The target here was the SprT-like domain-containing protein from *Streptomyces*, and the binder was a 71-residue minibinder. Every structure and every binding result below was computed, and nothing was measured in a lab.

Target sequence: MRIVAHRSAARHKTTVGRVQEIAAPAARLVQQQMGERLPPVEIAVTAYRGLPDLLSKAHQTIVGRRRLPKETARMRCKGTTTLTRTGVLVVVNAEACRGDLREIDATLLHELVHAIQYGRPGARDRGIRHLRNNYGIDEISQAEADAANRQVDLDEAEAERYERLAIHLA

Starting design: EKRTLRMEDPLATLAYLARLLAEGDATVTVEERDGVTRITVRAGDRVTEVEVRDRDFAEQLIEFVKRELAK

In silico complex, binder last:
Amino acid sequence: MRIVAHRSAARHKTTVGRVQEIAAPAARLVQQQMGERLPPVEIAVTAYRGLPDLLSKAHQTIVGRRRLPKETARMRCKGTTTLTRTGVLVVVNAEACRGDLREIDATLLHELVHAIQYGRPGARDRGIRHLRNNYGIDEISQAEADAANRQVDLDEAEAERYERLAIHLA
Amino acid sequence: EKRTLRMEDPLATLAYLARLLAEGDATVTVEERDGVTRITVRAGDRVTEVEVRDRDFAEQLIEFVKRELAK
């Protein structure tokens, strides 16, 4: 499992250091508690401007180059998980976490649950189709959209449940 | 009406909203329920829902929508 600091995270050494410290124990904890294995995962620490840079590069490997509106230059979400060509990218937004160790731990665990979810049978192929649909490349059917919309609620509830394990990373 | 796949990826979400709001024919509603912000976009015969649980990102999206609708 690789951990990288995006250049935008250079002034966020506390968050980079915490993620480096807990990434392996966090990955072990979610795998043990969920009884499932992680796919190949890279963890990146970024800031508001670095988040869209990393996501657009990961998406390029799946959907090709896309012109993005200037409004996407900064993103305030604490974390996200997305597909890459060879695996999964987990991103922690250090600027959004504000150096709060509990928030960093919870965010990382939450996103690692999503990484496990991408490792489930068929999930990668569906994720690719859904991303392509969202970029307007190949529309999915109404039936697939309805099923995916129901699954999103279940997946988020699962991630919220397991992020509570952050207390074991203290 | 045709319900689209919910936008979960934050980059794809913001890019999609920016594109639809630039067209000028979309109707947007914003609701908050149980800590979830739901943004509903109606354009033509399509309905797109965006649900956001991250409070800072929800505020970012709401600020963006309000700014675009004021133009």

The starting design met the target through strand 1, helix 1, helix 2 and a few loops. Strand 1 ran beside the target's Gln142 and Asn149, with backbone hydrogen bonds from the binder's Arg3, Thr4 and Arg6. Arg6 also formed a salt bridge with the target's Asp153. Helix 1 supplied the greasy center, where the binder's Pro10, Leu11 and Leu14 lay against target residues such as Leu55 and Met75. Helix 2 and the loop before it faced a positively charged stretch of the target, with the binder's Asp54, Asp56 and Glu63 set against Arg76 and Lys78. This design was the first template. Each mutant was compared with the template of the moment, and replaced it only if predicted to bind better.

## M7I and Q60D

In simulations of the complex with the target, the mutant carrying M7I and Q60D was predicted to bind far less favorably than the template, which stayed as it was. In strand 1, Met7 had rested on the target's Asn134, while Ile7 only grazed Asn149 and Val152. In helix 2, Gln60 had hydrogen-bonded to the backbone of Arg74 and Arg76; Asp60 kept the Arg76 bond and added a salt bridge to that residue. The whole binder also shifted, and Leu5 lost its contacts with His130 and Ile140. The branched Ile may have filled the spot by Asn134 poorly, but the pair was tested together.

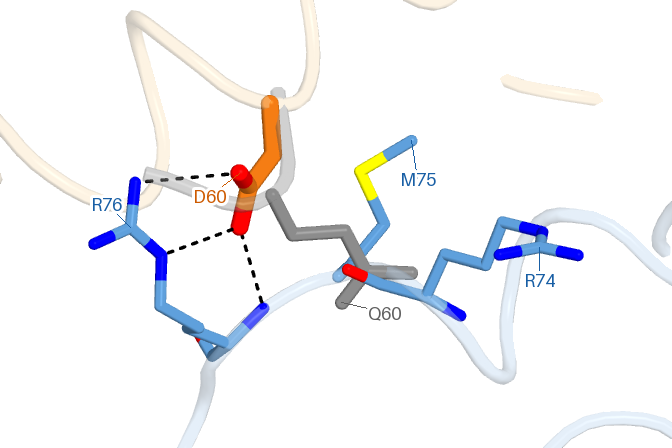
Close-up of Q60D, with the old side chain in gray, the new one in orange and the target's Arg74, Met75 and Arg76 in blue. Dashes in these pictures mark polar contacts in a single prediction; the text follows the consensus of the predictions, so the two can differ.

## L14R and Q60D

The mutant with L14R and Q60D was predicted to bind the target about as well as the template, so neither mutation was carried forward. Leu14, in helix 1, had sat against the target's Glu71, Thr72 and Met75. Arg14 kept touching Glu71 and Met75, formed a salt bridge with Glu71 and hydrogen-bonded to the backbone of Arg74. Asp60 formed salt bridges with Arg74 and Arg76. Both new side chains faced opposite charges, which probably helped offset what was lost, including some of Leu11's packing and Ala12's contact with Tyr135.

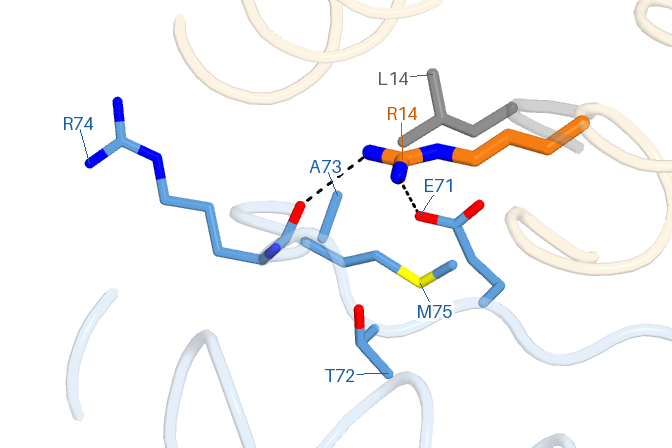
Close-up of L14R with the target's Glu71, Thr72, Ala73, Arg74 and Met75.

## D54Y and E63V

Introducing D54Y and E63V into the binder lowered its predicted affinity for the target by a wide margin, and the template was kept. Asp54, in the loop before helix 2, had paired with the target's Lys78 and touched Cys77. Glu63, in helix 2, had formed a salt bridge with Arg76. The mutant's predicted placement was too uncertain to show new contacts. Both mutations removed a negative charge facing a positive one, which is a plausible reason for the drop.

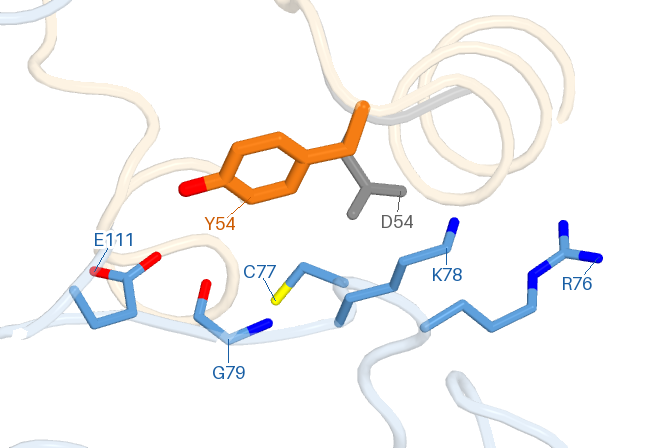
Close-up of D54Y, laid onto the template's pose, with the target's Arg76, Cys77, Lys78, Gly79 and Glu111.

## D9H, A15L, R53K and E63A

In simulations of the complex, the mutant combining D9H, A15L, R53K and E63A was predicted to bind far less favorably than the template, which remained in place. Asp9 had hydrogen-bonded to the target's His59, and Ala15 had just brushed Leu68, Pro69 and Thr72. Arg53 had formed a salt bridge with Glu160, and Glu63 one with Arg76. No dependable pose emerged for the mutant, so the new contacts are unknown. R53K at least kept its positive charge, whereas E63A gave up the negative charge opposite Arg76, a likely cost. The four changes cannot be separated.

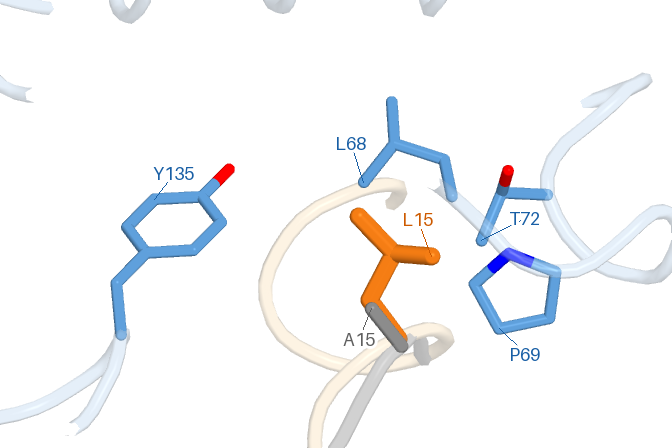
Close-up of A15L, laid onto the template's pose, with the target's Leu68, Pro69, Thr72 and Tyr135.

## L5V and L14V

The mutant with L5V and L14V was predicted to bind the target about as well as the template, and the template did not change. Leu5, in strand 1, had touched the target's His130 and Ile140. Val5 still reached His130, picked up Ala145 and Ala148, and gained a backbone hydrogen bond to Asn134. Val14 kept only Thr72 of Leu14's former contacts. Both positions stayed hydrophobic, which may be why the smaller side chains were tolerated.

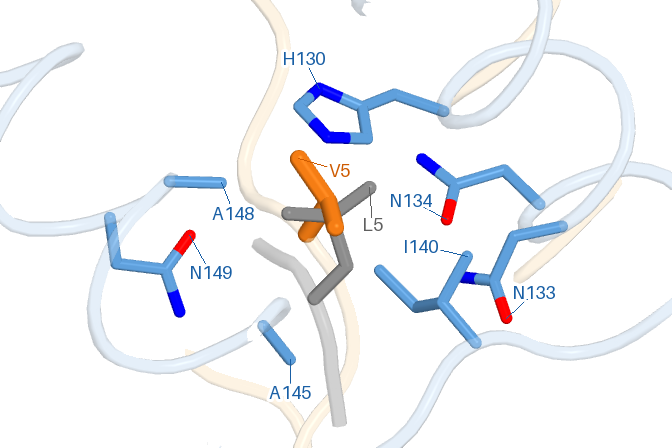
Close-up of L5V with the target's His130, Asn133, Asn134, Ile140, Ala145, Ala148 and Asn149.

## A12N and R53W

Introducing A12N and R53W into the binder sharply lowered its predicted affinity for the target, so the template stood. Ala12, in helix 1, had nestled against the target's Tyr135. Arg53 had lain along Glu156 and Glu160, with a salt bridge to the latter. The model could not settle on a placement for this mutant. Trp is bulky and lacks Arg's charge, so it may have suited the acidic surroundings poorly, though A12N could be equally to blame.

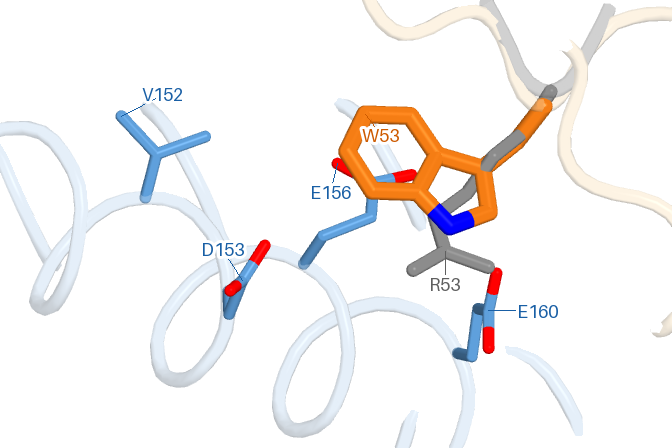
Close-up of R53W, laid onto the template's pose, with the target's Val152, Asp153, Glu156 and Glu160.

## E8T, L14R, A26I and Q60D

In simulations of the complex, the mutant carrying E8T, L14R, A26I and Q60D was predicted to bind more favorably than the template, and all four mutations were carried forward. Arg14 again paired with the target's Glu71, now hydrogen-bonding to the backbone of both Ala73 and Arg74. Asp60 again formed a salt bridge with Arg76. Thr8 kept Glu8's contact with Val152, and residue 26, in a loop, had no steady contact before or after. Because L14R and Q60D as a pair had been predicted to be neutral, the gain seems to have needed E8T, A26I or both. The contacts do not show which.

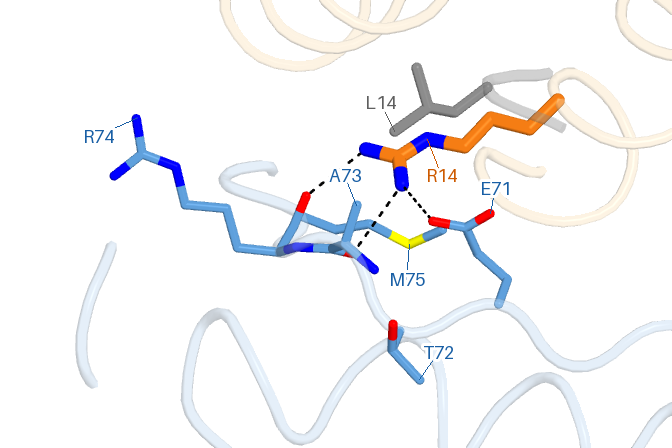
Close-up of L14R with the target's Glu71, Thr72, Ala73, Arg74 and Met75.

## L5Q, M7Y, L11Y and A12F

The mutant with L5Q, M7Y, L11Y and A12F was predicted to bind the target much worse than the new template, which was retained. Leu5 had been touching the target's Ala145, while Met7 and Ala12 both met Asn134. Leu11 had been at the center of helix 1's contacts, against Leu55, Ser56, His59, Glu71 and Met75. The mutant's pose was too unsure to read. Larger aromatic rings at three contact positions may simply not have fit, but L5Q also put a polar group where a hydrophobic one had been.

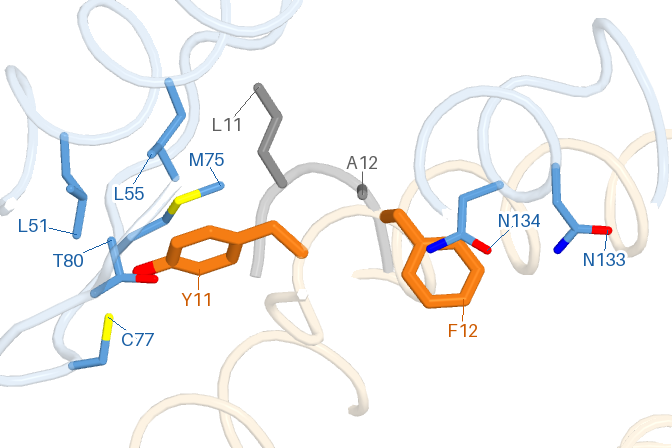
Close-up of L11Y and A12F, laid onto the template's pose, with the target's Leu51, Leu55, Met75, Cys77, Thr80, Asn133 and Asn134.

## R3E, T4E, L5P and A15S

Introducing R3E, T4E, L5P and A15S into the binder greatly lowered its predicted affinity for the target, and the template held. Arg3's side chain had hydrogen-bonded to the backbone of the target's Ile140 and Ser141. Thr4 had made a backbone hydrogen bond to Asn149, Leu5 had touched Ala145, and Ala15 had met Tyr135. No trustworthy complex was produced. R3E reversed a charge at a contact point, which probably hurt, but three other changes came with it.

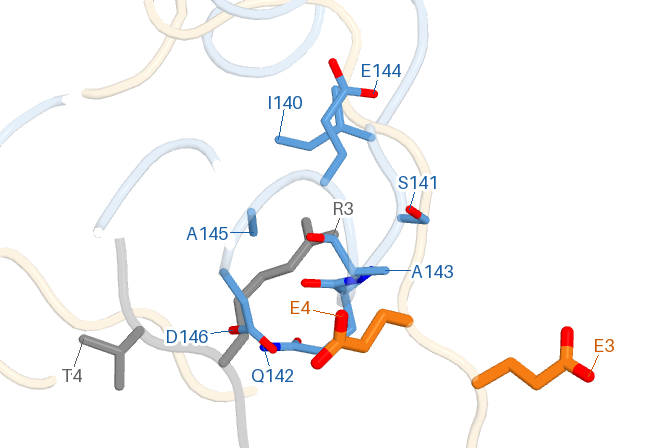
Close-up of R3E and T4E, laid onto the template's pose, with the target's Ile140, Ser141, Gln142, Ala143, Glu144, Ala145 and Asp146.

## V36I and R53M

In simulations of the complex, the mutant with V36I and R53M was predicted to bind more favorably than the template, and both mutations were carried forward. In this template, Arg53 no longer held any steady contact with the target, whereas Met53 lay against Glu156. Residue 36, in strand 3, touched nothing on the target in either version. Some contacts from Arg3 and Arg14 disappeared, so the contact changes do not fully explain the gain. Met's flexible, uncharged chain may have used the position better than an idle Arg.

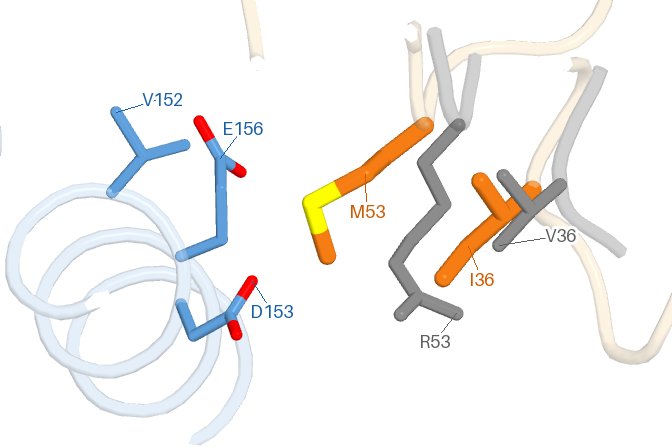
Close-up of V36I and R53M with the target's Val152, Asp153 and Glu156.

## M7I and D45G

The mutant with M7I and D45G was predicted to bind the target far worse than the template, so neither mutation was kept. This time Ile7 still rested on the target's Asn134, as Met7 had. Residue 45, in a loop, had no steady contact before or after, and Pro10 and Arg14 even gained contacts. The contacts therefore leave the large drop unexplained. M7I had also been present in an earlier large drop, which casts suspicion on it without proving the case.

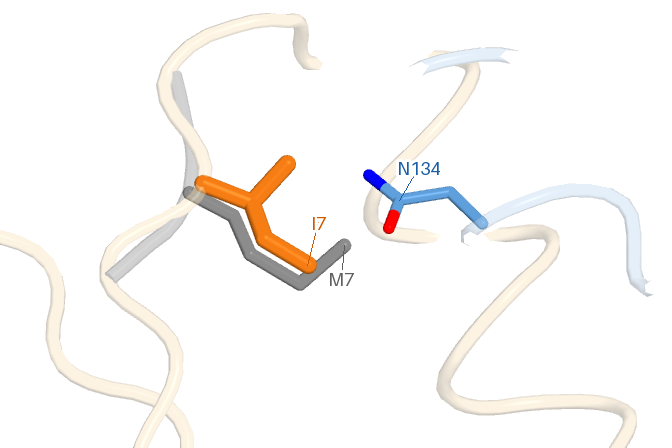
Close-up of M7I with the target's Asn134.

## Y16F, M53F, D56E and F64M

Introducing Y16F, M53F, D56E and F64M into the binder lowered its predicted affinity for the target, and the template was unchanged. Phe16 kept Tyr16's contact with the target's Asn134, and Phe53 touched Val152 as well as Glu156. Residue 64 had only skimmed Glu71 and then lost even that. Asp56 had formed a salt bridge with Lys78, whereas Glu56 lay against Arg76 instead. Arg3's salt bridge with Glu139 was lost too. Glu carries the same charge as Asp but is longer, so the lost Lys78 pairing may reflect size, though this is one change among four.

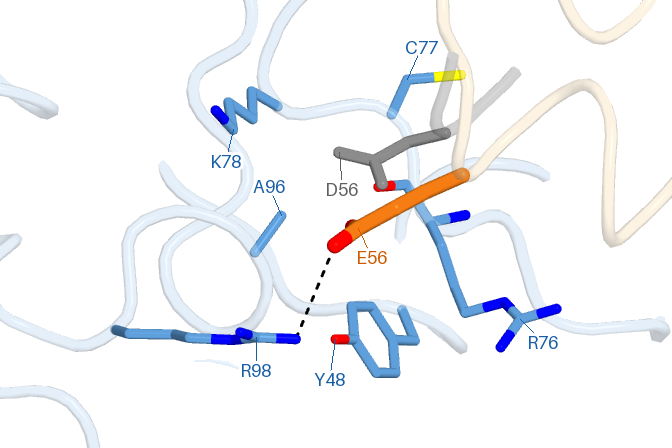
Close-up of D56E with the target's Tyr48, Arg76, Cys77, Lys78, Ala96 and Arg98.

## T4Q and E59W

In simulations of the complex, the mutant with T4Q and E59W was predicted to bind far less favorably than the template, which was kept. Gln4 preserved the backbone hydrogen bond to the target's Asn149. In helix 2, Glu59 had only skimmed Arg76, and Trp59 lay fully against it. Elsewhere, Arg3 lost its salt bridge with Glu139, and Arg6 lost its contact with Val152. E59W removed a negative charge near Arg76, which may have contributed, but the contacts do not clearly account for so large a drop.

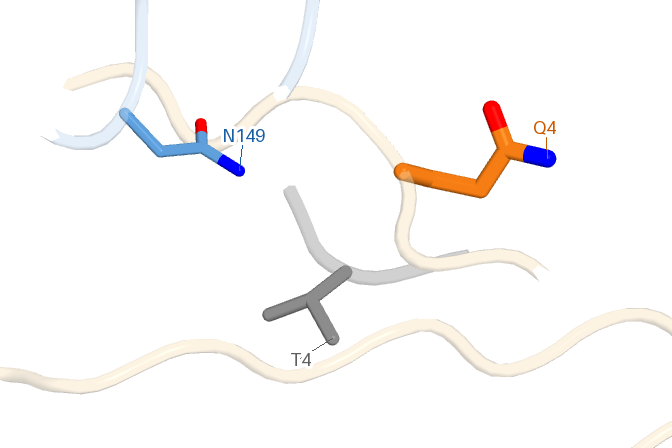
Close-up of T4Q with the target's Asn149.

## D9L, R19D, D56E and D60F

The mutant with D9L, R19D, D56E and D60F was predicted to bind the target much worse than the template, so nothing changed. Asp9 had hydrogen-bonded to the target's His59, and Arg19 to the backbone of Asn134. Asp56 had paired with Lys78, and Asp60 with Arg76. The mutant's position on the target could not be predicted with any assurance. D60F discarded a negative charge facing Arg76, a probable loss, but the individual effects cannot be untangled.

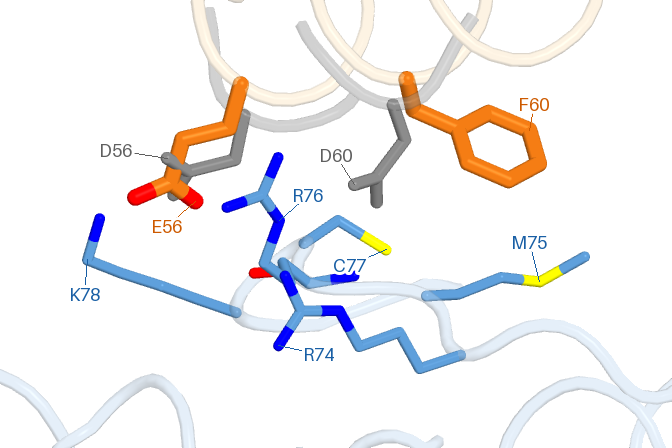
Close-up of D56E and D60F, laid onto the template's pose, with the target's Arg74, Met75, Arg76, Cys77 and Lys78.

## K2E and R6M

Introducing K2E and R6M into the binder lowered its predicted affinity for the target by a large margin, and the template stayed. Residue 2 merely brushed the target's Gln142 in both versions. Arg6 had made a salt bridge with Asp153 and a backbone hydrogen bond to Asn149, while Met6 only grazed Asn149 and Val152. Losing the positive charge opposite Asp153 is the likeliest reason, although K2E was never tested separately.

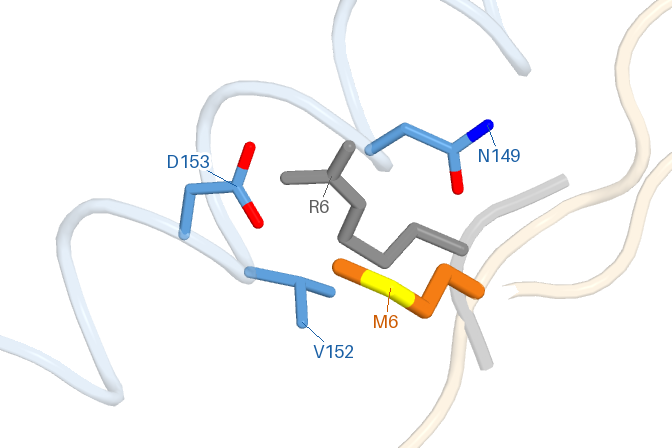
Close-up of R6M with the target's Asn149, Val152 and Asp153.

## The final design

The best design overall was the V36I and R53M mutant, which also carried E8T, L14R, A26I and Q60D. It was predicted to bind far better than the starting design.

Final design: EKRTLRMTDPLATRAYLARLLAEGDITVTVEERDGITRITVRAGDRVTEVEVMDRDFAEDLIEFVKRELAK

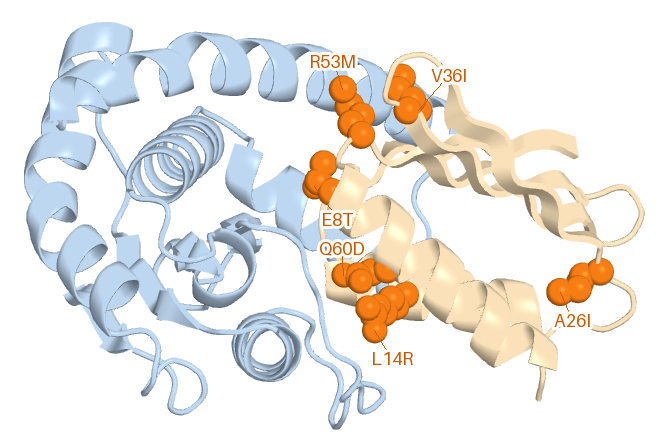
The whole final complex, with the target in pale blue, the binder in pale orange and the side chains that differ from the start shown as orange spheres.

## What this target wants from a binder

The predictions favor a binder that matches charges at the edges and stays compact and hydrophobic in the middle. On strand 1, they favor Arg at position 6, facing the target's Asp153, and Arg at position 3, near Glu139 and Ile140. Position 5 seems to want a modest hydrophobic side chain: Val was tolerated, while Gln and Pro appeared only in mutants predicted to do much worse. Met looks best at position 7, since Ile and Tyr came only with large drops.

On helix 1, Leu11 and the small Ala12 seem to suit the surface around the target's Leu55, Met75 and Asn134. Position 14 is more forgiving: Val and Arg were both tolerated, and Arg can pair with Glu71. Asp9 looks worth keeping for its bond to His59.

Around helix 2, the target's Arg74, Arg76 and Lys78 call for negative charge. Asp56, Asp60 and Glu63 supply it, and the mutants that replaced Glu63 or Asp60 with hydrophobic residues fared much worse. Position 60 is not strict about charge, though, since the starting Gln did about as well as Asp when Asp came in with L14R. D56E appeared only in mutants that lost ground. At position 53, Met was part of an improvement, whereas Lys, Trp and Phe came with losses.

What to avoid, then, is stripping or reversing these paired charges, or forcing bulky rings into helix 1's contacts. Most mutations were tested in groups, so these are leanings drawn from predictions, not settled rules for each residue.